The target is a TPM domain-containing protein from Pseudomonadota.

Target sequence: MRDRLIRLLRHCWLDEDDARRALGPVALERIEQRVRASEAAHSGEIRVCVEAGLPLGYLWRNVDAHDRALSLFGKLRVWDTEHNNGVLIYLLLADHRIEIVADRGLTRHVDAAGWQAIVDGMGAAFRERRFEDGLHAAIDAVDAVLREHFPAAPGGGNPNELPDTPVLR

Starting minibinder sequence: SERRAKKIKIAFEMVFDPNLTEEIAKEKISDLYDPEELERDFELIFKFKVDKGGLVSVFSKEWEQ

Predicted starting complex, target first:
């Protein structure tokens, strides 16, 4: 009972400004620039979403970070790629949760242990509140896979129009 | 803020008020979120969990406080 109340209060107390403060405006700009630079080199999509707390409706239905990440993968259209090579990197600060949602085009090339190593590294950085460092490392790892297996066509550009700006909630 | 205070009050009611139903809570907080957006979100969860059955993979970590 006390633990449930504390969790609910944490989700309700934290807001977008707290997520913004955890990263800082310069860090957000650097993350966006890194994603943009990566997408110039490959045909995939990388989306970053940092969320302070779950919406109240999710809390009512006992929906967790895993399911929230799936809804965001759909809502942000990370699935909408020619080669099924989109990745969502999602943080839920209130629950200290990292969720990486990878489409099947990427999981053919990186096994579960490889993905788990990425989220484990993020967790180590986040325990020390080094959110930008952890996000950069994760983006770098995903970028390396995308550049290797899905390089951008010469002069073709990336036809995807998904925003590169991290989503804050 | 007034919005944060309202959310906090609802959180206490969720734990301690046995008569608070989701239907009642939705009415109380309808000015804080869009219920139609929430139902669209749950449809997406359903699609990726059930209809799309394993087309995406999720890798999770909880970091220590």
């Amino acid at each position: 009972m006390r633990d449930r109340l504390i969790r609910l209060l944490r989700h309700c107390w934290l807001d977008e400004d707290d997520a913004r403060r955890a990263l800082g405006p310069v860090a957000l700009e650097r993350i966006e620039q890194r994603v943009r630079a990566s997408e110039a080199a490959h045909s995939g999509e990388i989306r970053v979403c940092v969320e302070a707390g779950l919406p109240l409706g999710y809390l009512w239905r006992n929906v967790d970070a895993h399911d929230r990440a799936l809804s965001l993968f759909g809502k942000l259209r990370v699935w909408d790629t020619e080669h099924n090579n989109g990745v969502l990197i999602y943080l839920l600060l209130a629950d200290h949760r990292i969720e990486i949602v990878a489409d099947r085009g990427l999981t053919r090339h990186v096994d579960a242990a490889g993905w788990q190593a990425i989220v484990d590294g993020m967790g180590a950085a986040f325990r020390e509140r080094r959110f930008e460092d952890g996000l950069h490392a994760a983006i770098d790892a995903v970028d390396a896979v995308l550049r290797e297996h899905f390089p951008a066509a010469p002069g073709g550009g990336n036809p995807n129009e998904l925003p590169d700006t991290p989503v804050l909630r | 803020s007034e919005r944060r205070a309202k959310k906090i009050k609802i959180a206490f009611e969720m734990v301690f008020d046995p008569n608070l139903t989701e239907e009642i809570a939705k009415e109380k907080i309808s000015d804080l979120y869009d219920p139609e957006e929430l139902e669209r979100d749950f449809e997406l969860i359903f699609k990726f969990k059930v209809d799309k059955g394993g087309l995406v993979s999720v890798f999770s970590k909880e970091w220590e406080q």

Every structure and binding outcome described here was predicted by computation, not measured.

The first variant combined R4E, E22V, L44Y and L55Q. Binder R4 and E22 had formed salt bridges with target D15 and R61, while L44 lay against target G74 and K75, and L55 against target R104. Once these mutations were made, the predicted grip was looser than that of the starting design. Y44 and Q55 kept their partners, but both salt bridges vanished, which may explain the loss.

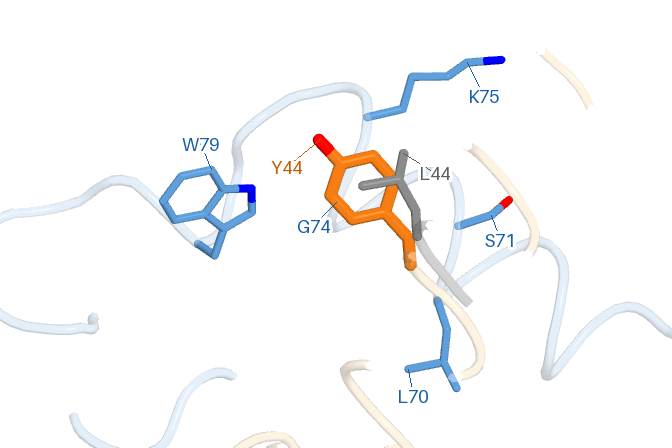
L44Y beside target G74 and K75, with the old side chain gray, the new one orange and target residues blue. Throughout, dashed lines are the polar contacts of just the one model drawn; the discussion ignores those that don't recur across predictions.

Next came L38M, F42Y, F48L and F59L. Binder L38 and F42 had shared target Y58, F48 covered target L70, F73 and G74, and F59 met target T107, A112 and W115. Engineered into the starting design, the mutations loosened modelled binding. Both new leucines reached less of the target, L59 packing only against target W115, so lost aromatic surface was a plausible cause.

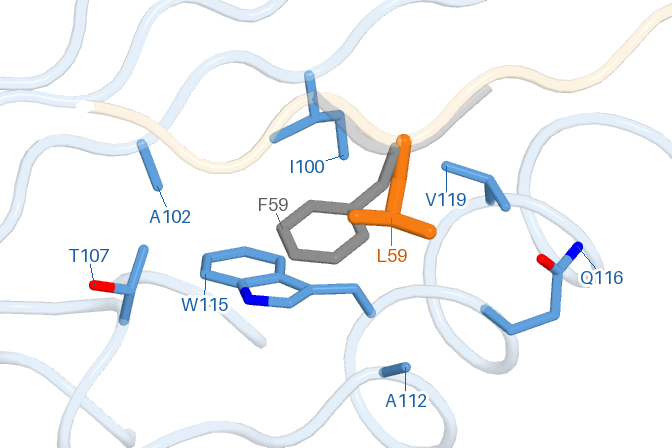
F59L among target T107, A112 and W115.

M14Q changed a first-helix methionine that nestled against target L8, L59 and W60. Honestly, the mutant looked like a step backward in the prediction. Glutamine hydrogen-bonded to target W60 but lost both leucines and a backbone bond to target R4, suggesting that this greasy patch preferred a nonpolar side chain.

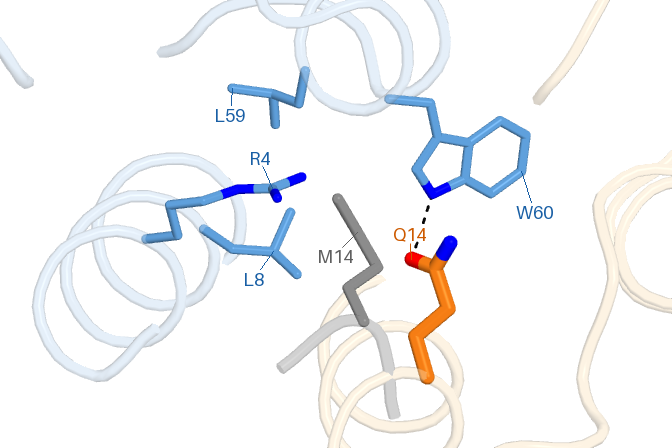
M14Q with target R4, L8, L59 and W60.

E62Q altered a strand residue resting on target H96 and R97. In the model, it rendered the binder no more or less sticky. Glutamine kept both contacts and added a hydrogen bond to the backbone of target D95, so the negative charge seemed dispensable.

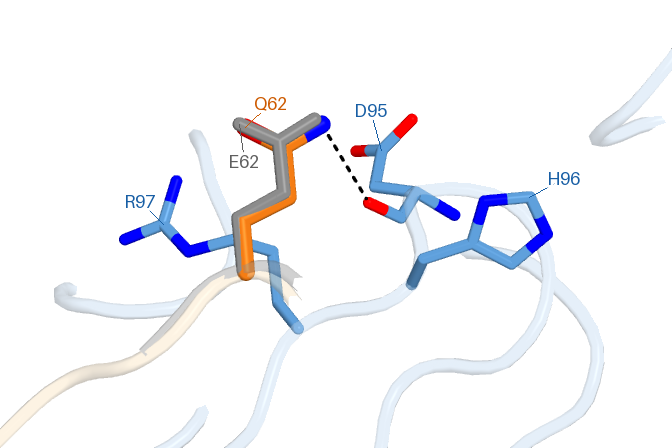
E62Q next to target D95, H96 and R97.

R4I and Q65N were paired. Binder R4 had engaged target W13 and D15, while the terminal Q65 had no stable partner. The variant was expected to bind about as well as the starting design. I4 still leaned on target W13, and N65 hydrogen-bonded to target H96. Either the lost salt bridge mattered little or the new bonding offset it.

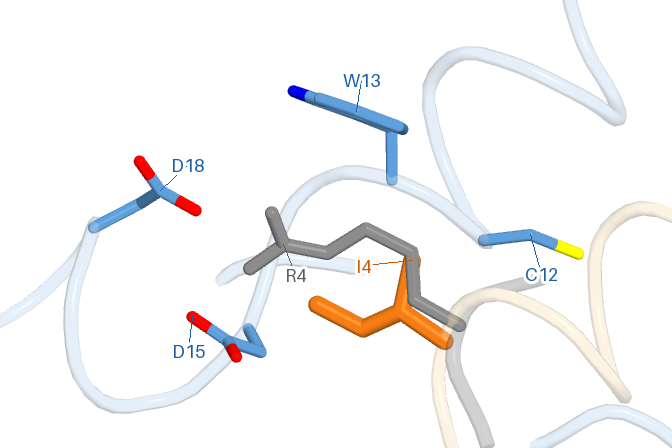
R4I near target W13 and D15.

A25F, E39Y, L44Q and V58L followed. Binder A25 had touched target W60, E39 paired with target R61, L44 met target G74 and K75, and V58 sat among target H66, L70 and V101. In this mutant, predicted binding was preserved. F25 gained target L56 and G57 and L58 kept its neighbors, while Y39 lost the salt bridge and Q44 left target K75. Gains and losses may have cancelled.

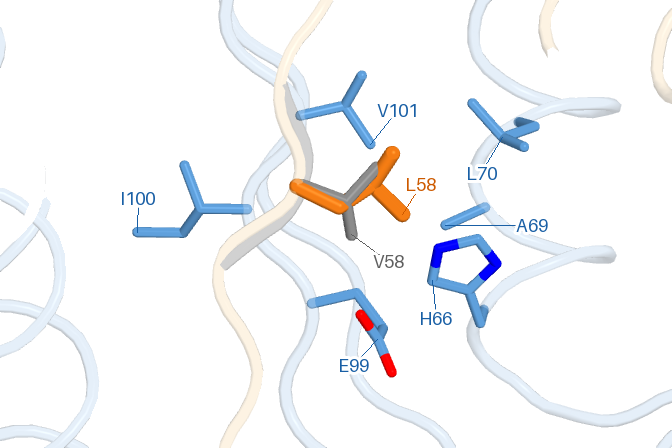
V58L among target H66, L70 and V101.

Another variant carried F12W, L38G, I45L and F59K. The old residues had covered, respectively, target L5 and L9, G57 and Y58, D67 and S71, and the W115 patch. Once they were replaced, the computed grip was far looser than the starting design's. No reliable pose emerged, so contacts could not explain this, though lysine on a hydrophobic patch and glycine in a helix were both suspects.

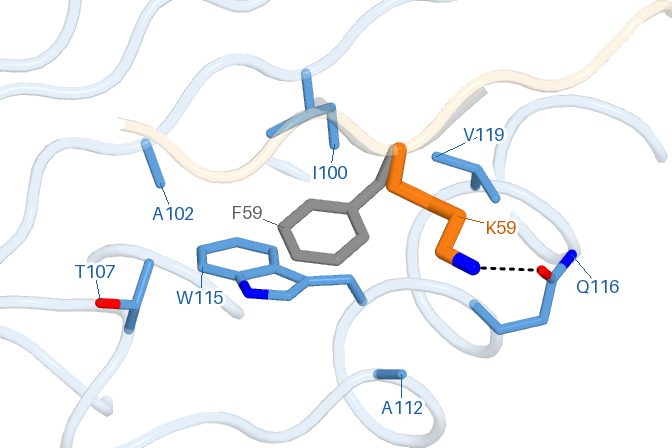
F59K with target T107, A112 and W115.

Y33E changed a loop tyrosine that had no lasting contact with the target. Engineered into the starting design, it tightened predicted binding. Glutamate settled against target P55 and L56 and hydrogen-bonded to the backbone of target L56 and G57. These residues begin a helix, where exposed backbone NH groups welcome a carboxylate, so E33 probably acted as a cap. This became the best design so far, and E33 was carried forward.

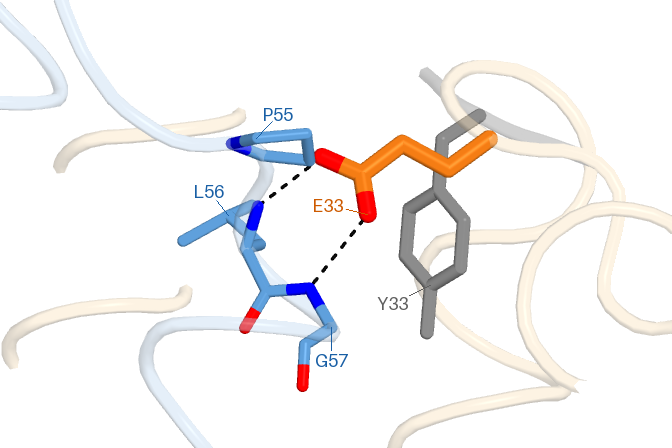
Y33E beside target P55, L56 and G57.

L55Y replaced a loop leucine that lay along target R104 and shared a backbone hydrogen bond with it. The modelled mutant honestly looked like a wash. Tyrosine kept both interactions, and its ring apparently added nothing useful.

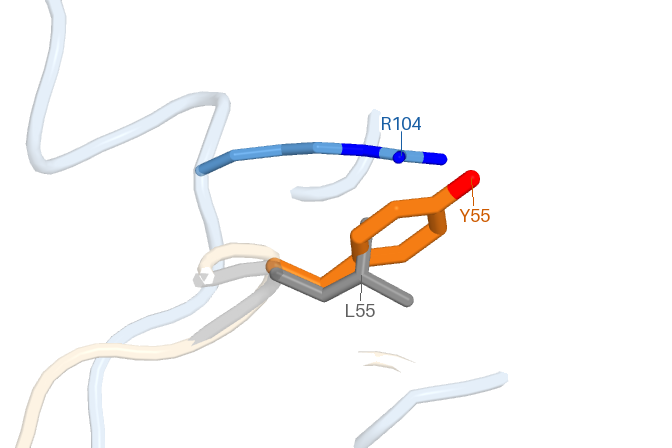
L55Y alongside target R104.

E33F and S60H came together. Binder E33 had bonded to the backbone of target L56 and G57, and S60, in the strand, to target E99. In the prediction, the pair rendered the binder far less sticky than the best design so far. F33 stayed in contact but could not make those hydrogen bonds, and H60 lost target E99. Either polar loss could have contributed.

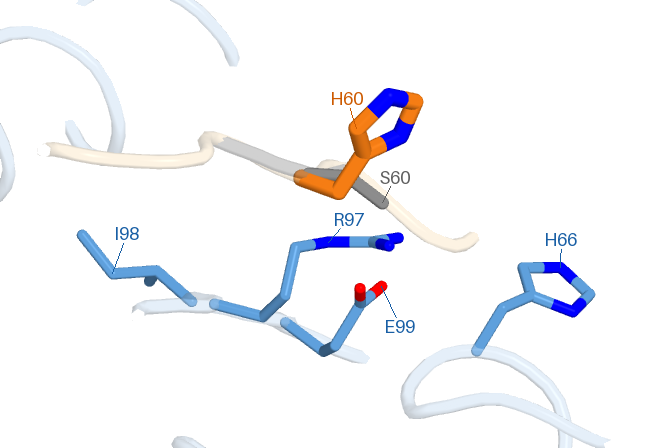
S60H near target H66, R97 and E99.

K7V was combined with W63V. Binder K7 had touched target C12 and L56, while W63 filled a pocket whose lining included target L93, I98, G123, F126 and F131. The variant was expected to bind far less tightly than the best design so far. V7 kept its neighbors and added target L8, but V63 no longer reached target L93 or F131, making an underfilled pocket the likelier cause.

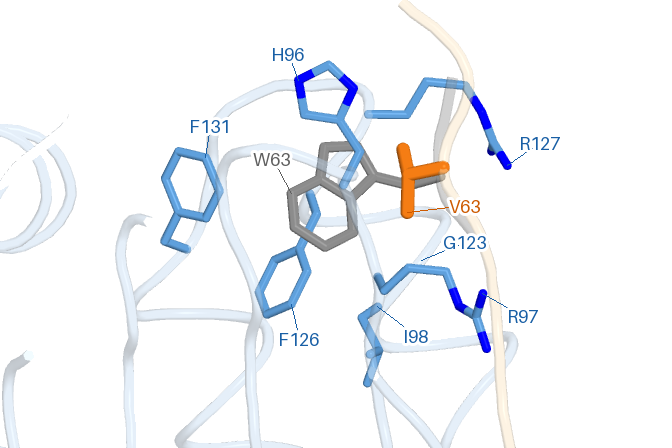
W63V among target I98, G123, F126 and F131.

R4Y, K7W, D41L and L55N were tried next. Binder D41, in the third helix, had bonded to target Y58 and formed salt bridges with target R68 and K75; binder R4, K7 and L55 met target W13, C12 and R104, respectively. In this mutant, computed binding was greatly diminished. The binder shifted, and of the four new residues only N55 even grazed the target. Losing the D41 network may have mattered, but no mutation was isolated.

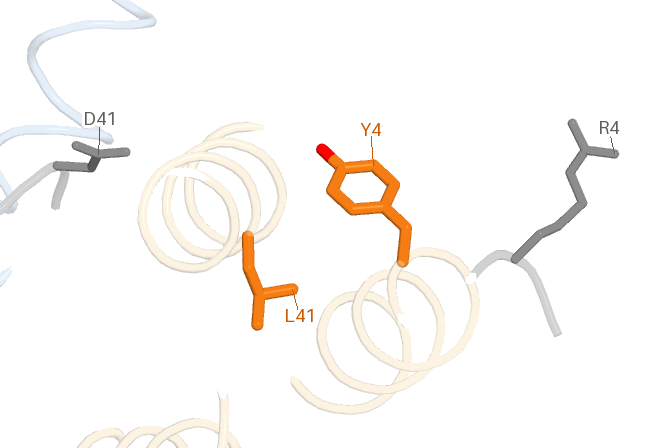
D41L and R4Y, with the earlier binder superimposed on the variant's pose.

F12W, D41F, L44D and W63E spanned the interface. Binder F12 had covered target L5 and L9, D41 and L44 shared target K75, and W63 occupied the target's F126 pocket. Once all four were made, the predicted grip was far looser than that of the best design so far. The pose was too uncertain to read contacts from. Burying a charge in the pocket and removing the D41 salt bridges were possible causes.

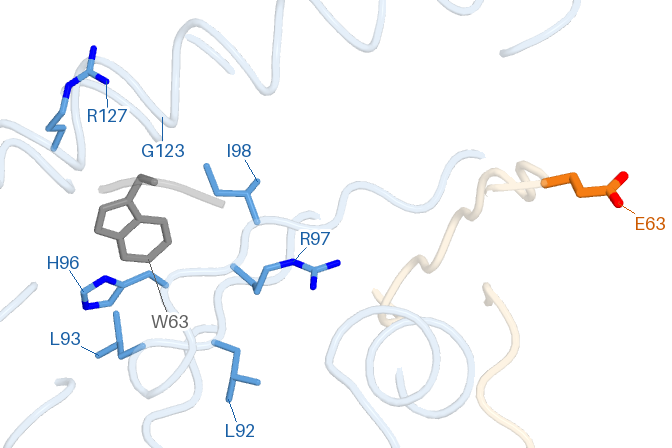
W63E overlaid on the earlier design's pose, near target L93, I98 and G123.

The next set was I8Y, E39D, F48M and W63L. The original residues had met, in order, target W13, R61, the F73 patch and the F126 pocket. Engineered into the best design so far, the mutations sharply loosened modelled binding. Y8, D39 and M48 retained their partners, whereas L63 touched only target H96 and F126 and lost its backbone bonds. This again pointed toward position 63.

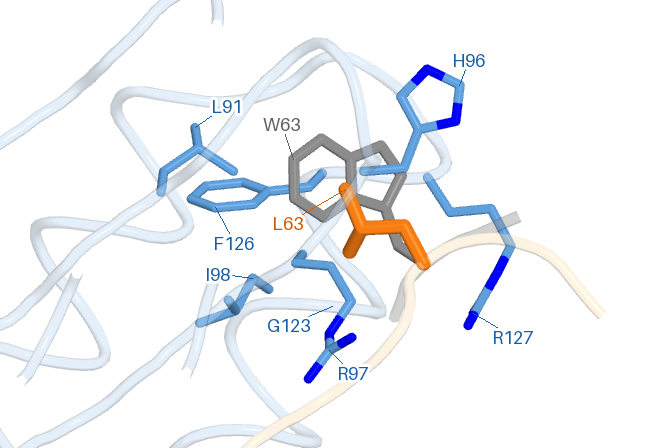
W63L with target H96, I98 and F126.

R4N, K7Y, K49E and Q65N formed another variant. Binder R4 and K49 had paired with target D15 and D67, K7 touched target C12 and L56, and Q65 in this design bonded to target H96. Honestly, the prediction looked like a step backward. Y7 and N65 stayed in contact, but N4 only brushed the target and E49 faced the like charge of target D67. Since an earlier variant had tolerated losing the bridge to target D15, repulsion seemed the stronger explanation.

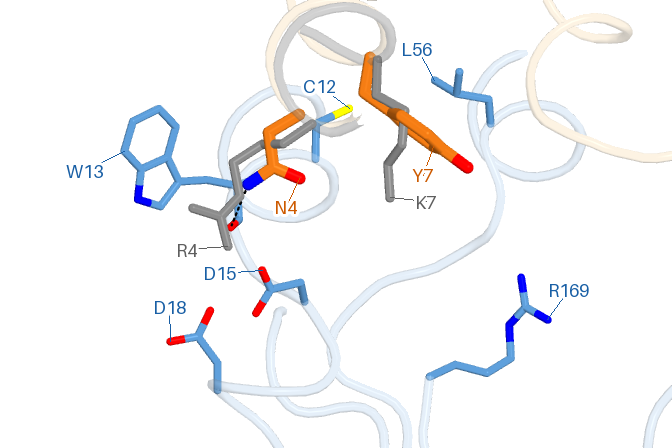
R4N and K7Y near target C12, W13, D15 and L56.

F48T was paired with K61M. Binder F48 had covered target L70, F73, G74 and W79, while K61 lay across target I98 and V119 and formed a salt bridge with target D120. In the model, the mutations rendered the binder much less sticky. T48 reached only target L70, and M61 kept its backbone pairing but lost target D120. Reduced hydrophobic cover and the missing charge pair could both have contributed.

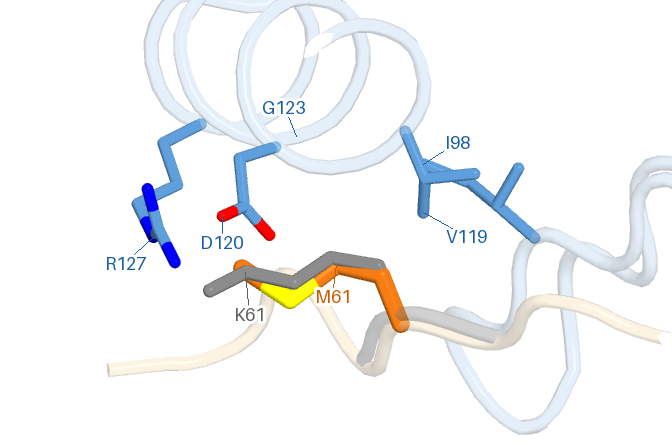
K61M beside target I98, V119 and D120.

K9E and A25L changed the first two helices. Binder K9 had no regular partner, and A25 touched target W60. The variant was expected to bind more tightly than the best design so far, and both mutations were carried forward. E9 remained unengaged, L25 rested on target W60, and binder E22 gained a hydrogen bond to that tryptophan. Fuller packing around its ring was plausible, although a charge effect from K9E could not be excluded.

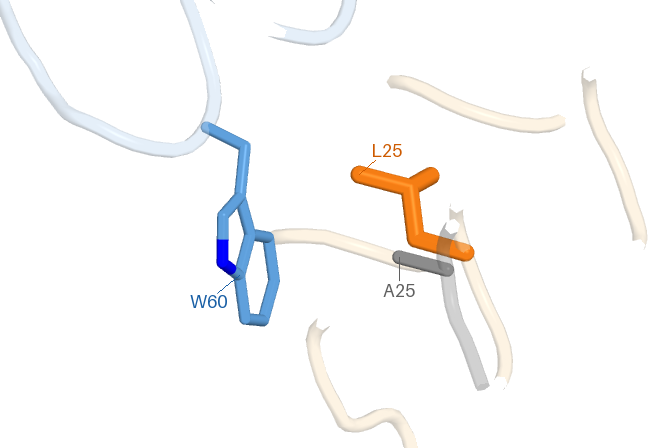
A25L against target W60.

I29S, L38I, G53P and Q65N were then introduced. Binder I29 had touched target L56, L38 met target G57 and Y58, and G53 and Q65 had no consistent partners. In this mutant, predicted binding was enhanced, and all four mutations were kept. I38 additionally reached target P55, S29 and N65 only skimmed the target, and P53 made no stable contact. Broader packing or a stiffer loop may have helped, but the contacts did not settle which.

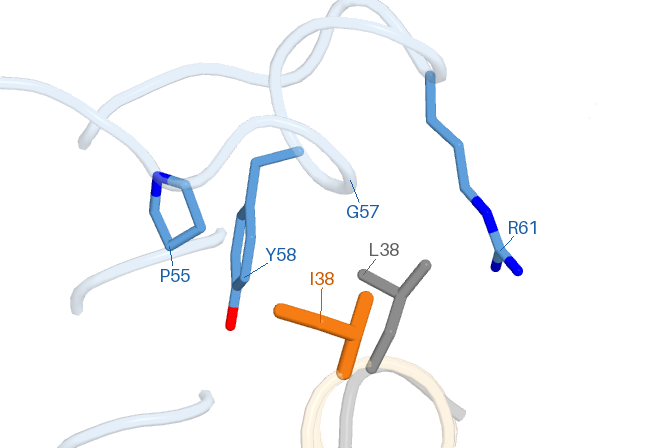
L38I among target P55, G57 and Y58.

W63Y exchanged the tryptophan in the target's F126 pocket for another aromatic residue. Once it was made, the binder was predicted to grip about as tightly as the best design so far, which stayed unchanged. Tyrosine lost target L93, R97 and F131 but gained target L91 and kept the backbone pairing with target H96. A large ring seemed sufficient, although the less successful valine, leucine and glutamate had all come with other mutations.

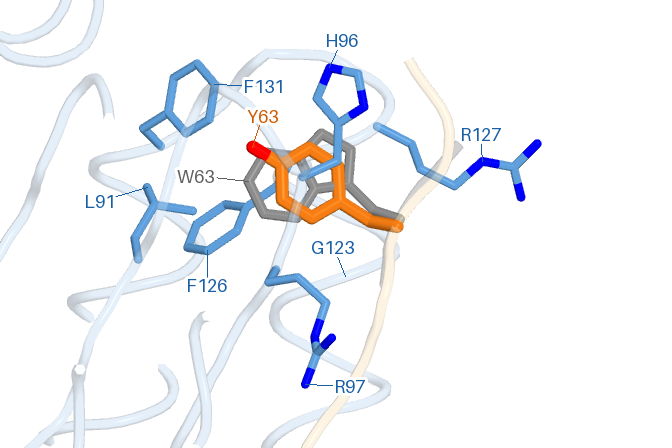
W63Y with target L91, H96, G123 and F126.

The best design overall carried K9E, A25L, I29S, Y33E, L38I, G53P and Q65N. It was predicted to bind far better than the starting design, with a confidently modelled interface.

Final sequence: SERRAKKIEIAFEMVFDPNLTEEILKEKSSDLEDPEEIERDFELIFKFKVDKPGLVSVFSKEWEN

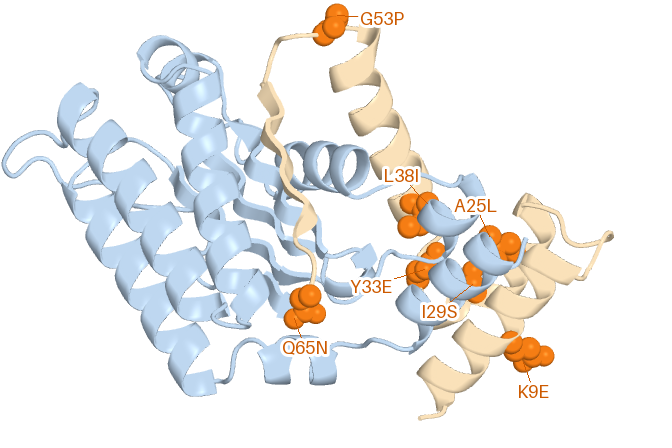
The final complex, with the target pale blue, the binder pale orange and side chains that differ from the start as orange spheres.

Taken together, the predictions favored a binder whose strand, residues 57 to 63, paired with the target backbone from A102 to H96 and placed tryptophan or tyrosine at position 63. They also favored substantial nonpolar side chains on the hydrophobic patches: binder F59 by target W115, F48 by target F73, and M14 and probably L25 by target W60.

Among polar contacts, the clearest predicted gain came from glutamate at binder position 33, bonded to the backbone of target L56 and G57. The better designs also kept binder D41 against target R68 and K75, K49 against target D67, S60 against target E99 and K61 against target D120, though that evidence came from combined mutations. Binder positions 55 and 62 tolerated the single changes tried. The predictions argued against making position 14 polar and, less directly, against shrinking the aromatic anchors, putting charges in their pockets, making position 41 hydrophobic or facing target D67 with an acid.